# An antibody Fv against an archaeal dITP/XTP pyrophosphatase

The starting design is an antibody Fv that sits across a helix of an archaeal dITP/XTP pyrophosphatase and the strands and loops beside it.

Target sequence: MSHANYGKSLIFVTGNPGKAWEVALLLRPFGIGIIPKKLDLIEIQSDNLEEIVRHKAQQAAKILKQPLVVEDSGLFIRALKGFPGPFSSYVLRTIGCSGILKLMEGVHDRAAEFRAVVAFIDPQLHDPVLFHGCVSGQIALQEGARIAGFGFDPIFIPEGFTKPFSEMSTEEKNRVSHRARAFTAFAQWFLQRRTT

Starting Fv: VH: QVQLQQSGPELVKPGASVKISCKASGYTFTDSFISWVKQRPGEGPEWIGRIYPKLDVVSSTGKFKDKATLTADKSSNTAYIHLSSLTSEDSAVYFCARMGLTIGMDYWGQGTTLTVSS VL: DIQMTQSPASLSASVGEAVTITCRLSENVIDFLAWYQQKQGKSPQLLVYRASKLAEGVPSRFSGSGSGTQFSLKINSLQPEDFGTYYCQHDLSVPATFGGGTKLEIK

The predicted pose of the binder on its target:
């Protein structure tokens, strides 16, 4: 089904340039352009990504008073009982990839999962609409090369691959990532609303 | 080698319609966009829109909403622009170009001159 | 629509000189900014993509820089074949607009 987008781009509230770049590329095939906006939002502390992203969306909507999307994501390591999870940004800034690898020294069970939640909010809708994505994989034994990607990408090897996200092109990563899956679900839902 | 071959020049009367073709070769047609650009004499290029053939998704400027329809035929590796209700304002050269996901318009067709005259 | 201001509109320079063309945008486009050269009567040709990456076959005297809302194209040691019109274009959002152009004339 042909789907035309006439001169309006979607606001993506993020302060993370890596996310903005990945999402921009991801949404292009769906005809959805983005405009990244950085806002100084209060980010609540919760072990629930949905709660965090709902709050972020509602706060951003009060400021911008326009339709927008936000995203929150995290790395969930099974042997660490989900740590760092929703606190991935804080853990990245403090102990980084090398800190996670030190915690994983001698750990046999290296299973991990990236999870993302996308919230779309239109001031006329009142409540955000949520979209989820995840990708399973393993924590690497050492950091990979930082060819692309960001965050914990150097230590996460997605299922079905022998290299971490950081050694994949953006096209390769966008075929399998948690963020790609969440935003693809959003894009498909969003396009259906616009064709009627 | 990548090539985009456009259909030949068109001379049409006001109120008519025209369909310009852009046949692609030398790459996987569905892996890239085909963009369309209008350029009137003495003016800069004007982006009309693009199509992603794999998903049949079109993005275009609102100015062209009732003027231009972009389509693609995956079986013939050909993109089309259909221009309707032609006026003298539509007289221009129309280019197609390939655009990658991270690369700009790196291969261009030769252009198709459209002349609308009474 | 993202507004684009390309400057200067025209420029004259001698062979061997360096010139810089700028493009300012109303919104952040990350690095989704390209530069094109167009000779009279010809299709535009890609020079730079993603703000700073040279397209295949483009001489190293061309360089692009910038991010976000301000970008530049520099041509070192101008050659006679560099005469023409230069355009920036963003392609982050719809519509993917072109700048107004810079006509470069070689003295």

Numbering is sequential along each chain, without an antibody scheme. Every structure here, and every gain, loss or neutral effect, is a computational estimate rather than a measurement.

Heavy-chain CDR-H2 and the adjoining framework run along the target's N-terminal segment, pairing backbones with His3 and Asn5. CDR-H2 also covers target Pro29 and Phe30, while the light chain gathers around Trp21 and reaches Ile34 to Lys37. Target Arg28 lies between the two chains. Each variant is compared with the baseline, the best design up to that point.

## The helix and its flanking strand

Heavy-chain Y52W gives a far poorer predicted binder. Tryptophan rests on target Pro29 as tyrosine does, but heavy-chain Leu55 loses its hold on Pro29 and Phe30. The larger ring probably crowds its neighbor off the helix.

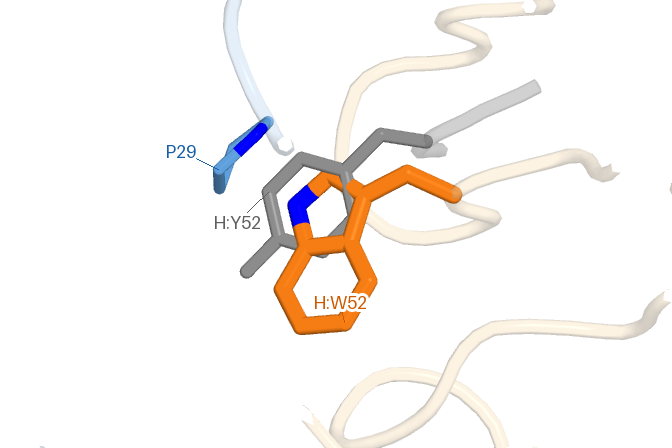
Heavy-chain Y52W beside target Pro29, with the old side chain gray, the new one orange and target residues blue. Throughout, dashed lines are the polar contacts of just the one model drawn; a bond that most other predictions lack is treated as absent in the text.

Light-chain E27L is about level by the score. A salt bridge to target Lys37 gives way to a glancing contact with Ile35, and light-chain Pro95 leaves target Gly7. The ion pair seems to be worth little, perhaps because water competes for it. The baseline keeps Glu27.

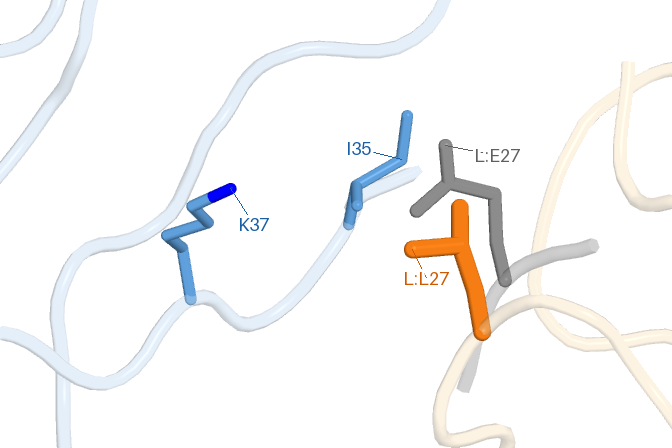
Light-chain E27L with target Ile35 and Lys37.

Light-chain R50Y is predicted to destabilize the complex severely. The CDR-L2 arginine lies against target Trp21, where it could make a cation–π interaction. With tyrosine, no reliable pose emerges, so there are no new contacts to interpret.

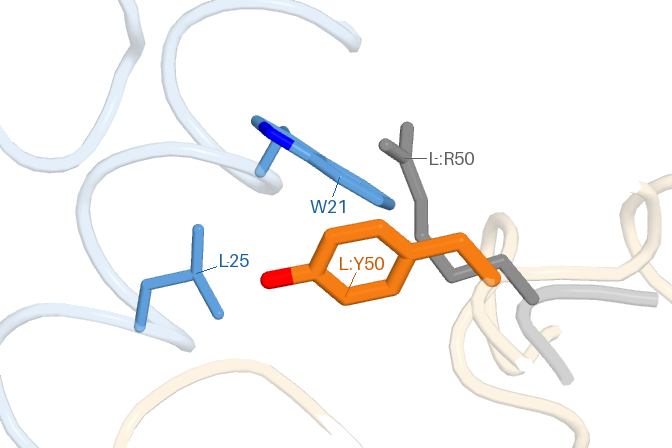
Light-chain R50Y with target Trp21 and Leu25.

## The heavy-chain loops and the light-chain rim

Heavy-chain R50D is superior by the score and becomes the baseline. The original CDR-H2 arginine puts a positive charge beside target Arg28; aspartate forms a salt bridge instead. Heavy-chain Ser59 gains a hydrogen bond to Arg28, and heavy-chain Leu101 settles against Leu25 and Arg28, giving up its backbone hydrogen bond to Arg28 and its contact with Glu171. Light-chain Phe32 also leaves Arg28. Replacing repulsion with attraction plausibly outweighs these losses.

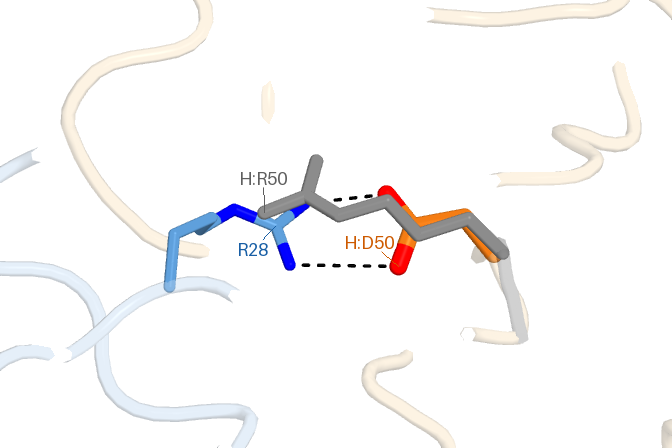
Heavy-chain R50D with target Arg28.

Heavy-chain G104Q is expected to hurt badly. This CDR-H3 glycine has no consistent contact with the target, yet the variant cannot be placed with confidence. Contacts offer no explanation, though the loop may need glycine's small size or backbone freedom.

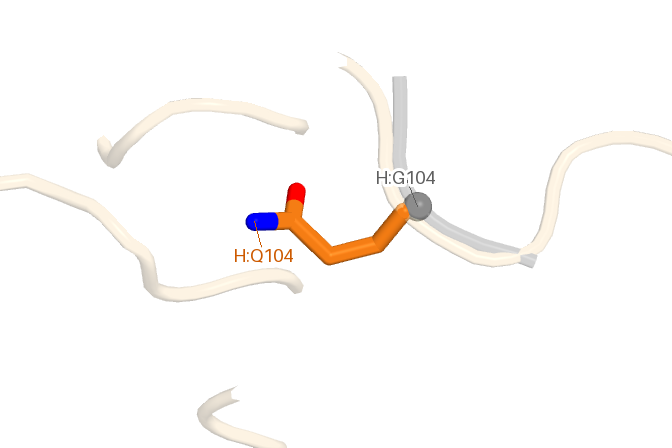
Heavy-chain G104Q, with no target residue near enough to draw.

Combining heavy-chain L55Q and S59T with light-chain D31E yields a poorer predicted binder. Gln55 only grazes target Pro29 and Phe30, which leucine covers, and heavy-chain Leu101 loses Leu25. Thr59 keeps the hydrogen bond to Arg28, while Glu31 brushes Trp21 as lightly as aspartate does in this baseline. Reduced hydrophobic packing is a reasonable suspect, but no mutation can be blamed individually.

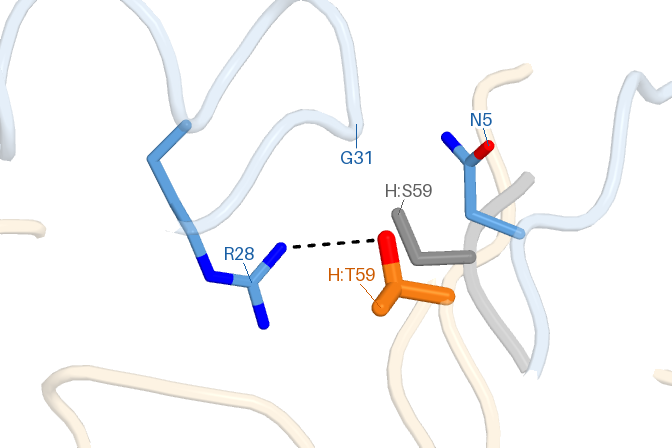
Heavy-chain S59T with target Asn5, Arg28 and Gly31.

Heavy-chain V57Y is far inferior by the score. In the baseline, valine fits against target His3 and Phe30; tyrosine leaves the complex without a dependable pose. There may be too little room for an aromatic ring between the N-terminal strand and the helix.

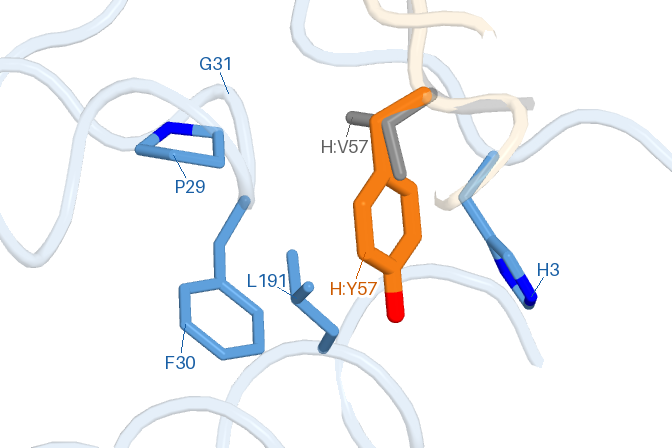
Heavy-chain V57Y near target His3, Pro29, Phe30 and Leu191.

Light-chain I30V is predicted to destabilize the complex strongly. The CDR-L1 isoleucine spans target Ala20, Trp21 and Pro36. Valine, one carbon shorter, loses Trp21 and scarcely reaches the other two, suggesting that this hydrophobic patch needs the extra length.

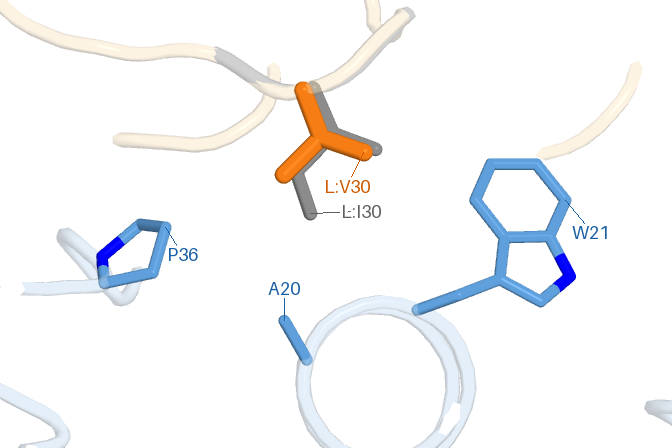
Light-chain I30V with target Ala20, Trp21 and Pro36.

The variant carrying heavy-chain Y52E and S59Q plus light-chain R50H is a much poorer predicted binder. It replaces the residues that meet target Pro29, Arg28 and Trp21, respectively, and no trustworthy pose remains. Disturbing three contacts at once may be too much, but their shares cannot be separated.

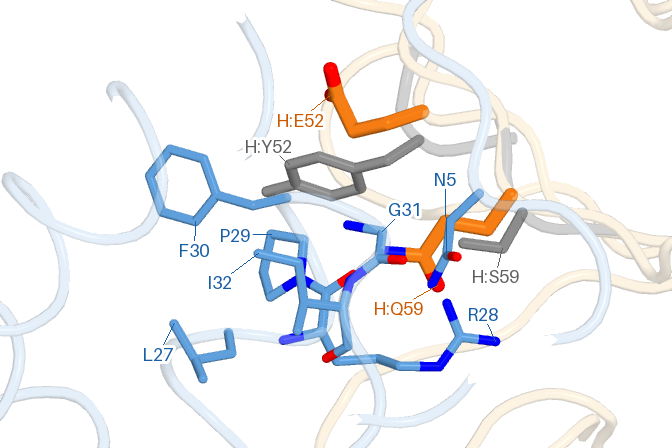
Heavy-chain S59Q and Y52E, laid onto the baseline's pose, near target Asn5, Arg28, Pro29 and Phe30.

## CDR-L3 and its surroundings

Light-chain V94H is expected to hurt. Histidine preserves the backbone hydrogen bond to target Ser9, but heavy-chain Asp50 and Ser59 lose their bonds to Arg28, and heavy-chain Leu101 leaves Leu25. Arg28 returns to its earlier partners, the Leu101 backbone and light-chain Phe32. The imidazole appears to upset the arrangement around that arginine.

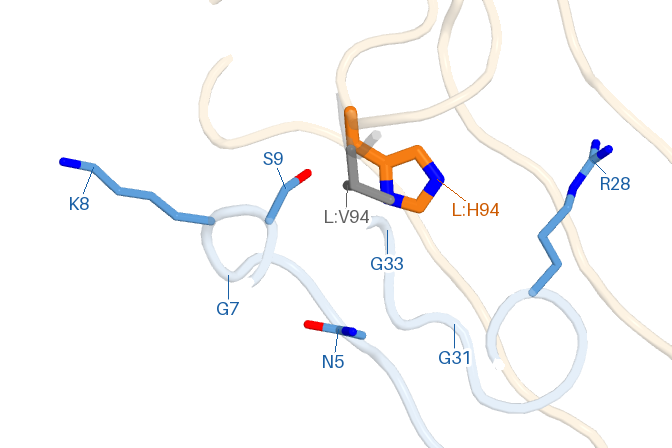
Light-chain V94H near target Gly7, Ser9, Arg28, Gly31 and Gly33.

Light-chain S93A is a better predicted binder and is carried forward. Serine and alanine both just skim target Ser9, Gly33, Ile34 and Ile35, so the contacts do not explain the gain. Removing a hydroxyl with no good partner is one possibility.

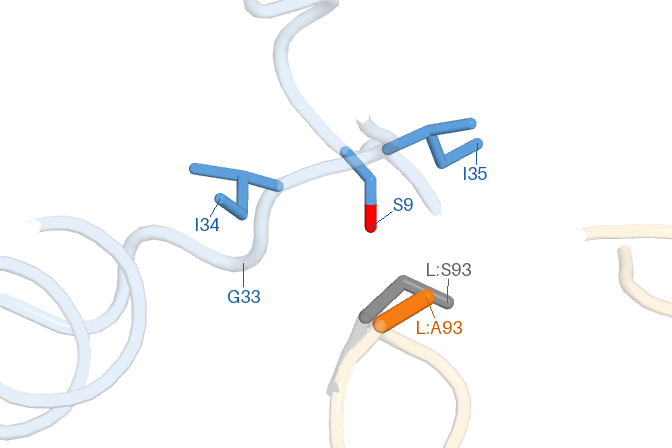
Light-chain S93A with target Ser9, Gly33, Ile34 and Ile35.

Together, heavy-chain D56N and light-chain F32W and V94I are predicted to stabilize the complex, and all three join the baseline. Ile94 keeps the backbone bond to target Ser9 and adds packing against Arg28, Gly31, Ile32 and Gly33. Asn56 still touches Ser2, but trades its hydrogen bond there for backbone pairing with His3. Trp32 covers Trp21, Ala24 and Leu25, as phenylalanine does.

Meanwhile, heavy-chain Phe33, Leu55 and Thr102 lose contact with target Pro29, Phe30 and Leu25, respectively. The new packing and backbone pairing may more than compensate, though the credit belongs to the set.

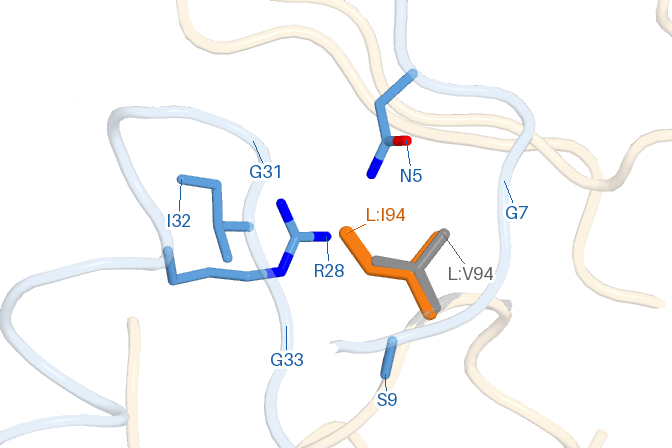
Light-chain V94I near target Ser9, Arg28, Gly31, Ile32 and Gly33.

## CDR-L2, CDR-H2 and the N-terminal segment

On this baseline, light-chain R50Y is far inferior by the score. Tyrosine now has a defined position, against target Trp21 like the arginine. Across the interface, however, heavy-chain Val58 loses Ala4, Ser60 loses its backbone bond to Asn5, and Leu101 leaves Leu25. Heavy-chain Phe33 gains Pro29, and Thr102 gains Leu25 and Glu171. Since tyrosine fares badly in both backgrounds, arginine's charge or flexibility may matter to how the whole Fv sits.

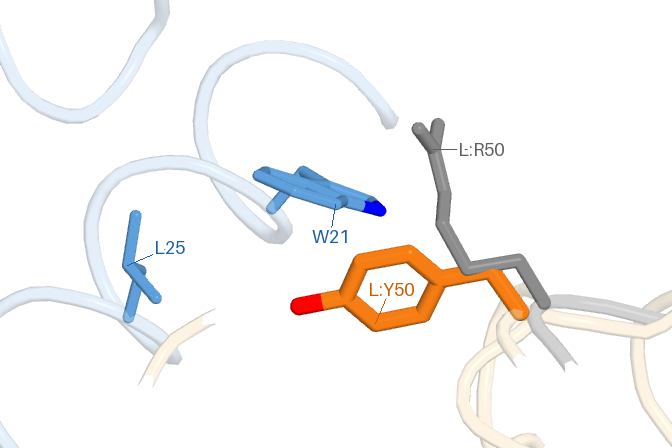
Light-chain R50Y with target Trp21 and Leu25.

Heavy-chain S59P is expected to hurt greatly. Proline touches target Gly31 but gives up the hydrogen bond to Arg28. Its neighbors Val58 and Ser60 both lose their backbone bonds to Asn5, and Val58 also leaves Ala4. Proline's constrained backbone probably distorts the strand pairing, and new contacts from heavy-chain Thr102 to Leu25 and light-chain Ile94 to Gly7 do not make up for it.

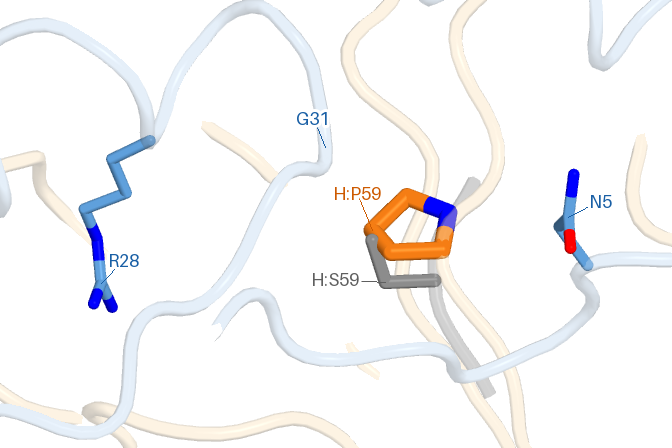
Heavy-chain S59P with target Asn5, Arg28 and Gly31.

Heavy-chain S59R makes a poorer predicted binder. The arginine packs against target Gly31, but places a positive charge where serine hydrogen-bonds to Arg28. The heavy-chain Asp50 salt bridge breaks, and heavy-chain Leu101 exchanges its packing on Arg28 and Pro29 for a backbone bond to Arg28. Light-chain Trp32 picks up Arg28 and heavy-chain Thr102 picks up Leu25, but charge repulsion likely dominates.

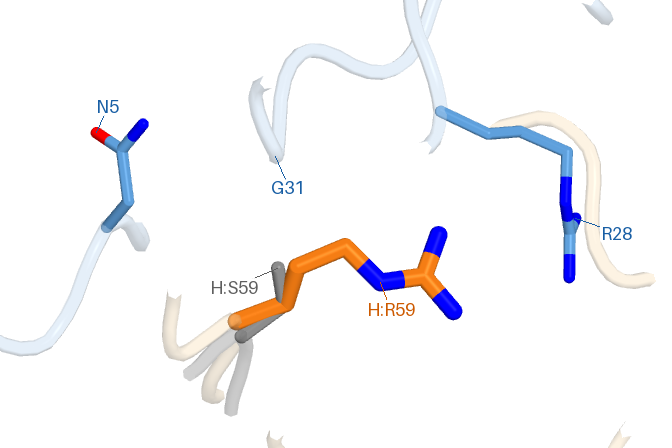
Heavy-chain S59R with target Asn5, Arg28 and Gly31.

## What the target wants

The best design carries heavy-chain R50D and D56N with light-chain F32W, S93A and V94I. It is a far better predicted binder than the starting Fv, with a confidently modelled interface.

Final Fv: VH: QVQLQQSGPELVKPGASVKISCKASGYTFTDSFISWVKQRPGEGPEWIGDIYPKLNVVSSTGKFKDKATLTADKSSNTAYIHLSSLTSEDSAVYFCARMGLTIGMDYWGQGTTLTVSS VL: DIQMTQSPASLSASVGEAVTITCRLSENVIDWLAWYQQKQGKSPQLLVYRASKLAEGVPSRFSGSGSGTQFSLKINSLQPEDFGTYYCQHDLAIPATFGGGTKLEIK

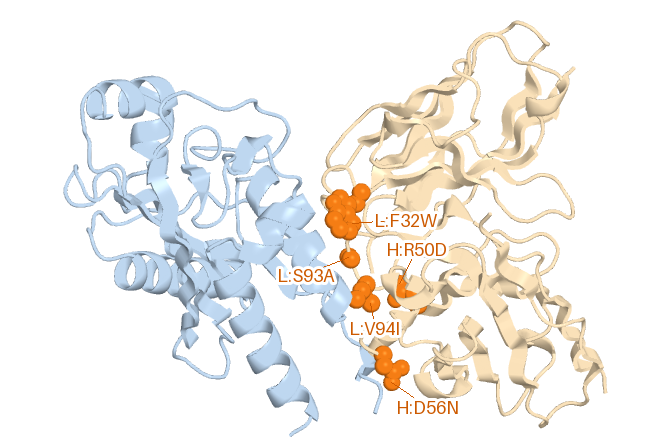
The final complex, with the target pale blue, the binder pale orange and side chains that differ from the start as orange spheres.

Around target Arg28, the predictions favor an acidic partner at heavy-chain 50 and a small hydrogen-bonding residue, serine, at heavy-chain 59. They disfavor arginine at either position. They also favor intact backbone pairing of heavy-chain 56, 58 and 60 with target His3 and Asn5, which argues against proline at 59.

On the helix, the preference is for closely fitted side chains: heavy-chain Tyr52 and Leu55 on target Pro29, heavy-chain Val57 on Phe30, and light-chain Ile30 and Arg50 against Trp21, with an aromatic ring at light-chain 32. Larger aromatics at heavy-chain 52 or 57, valine at light-chain 30 and tyrosine at light-chain 50 are all predicted to be costly.

In CDR-L3, the predictions favor alanine at 93 and a branched aliphatic residue over histidine at 94, although Ile94, like light-chain Trp32 and heavy-chain Asn56, is supported only in combination. The salt bridge to target Lys37 looks dispensable, whereas heavy-chain Gly104 looks worth keeping even without a steady target contact.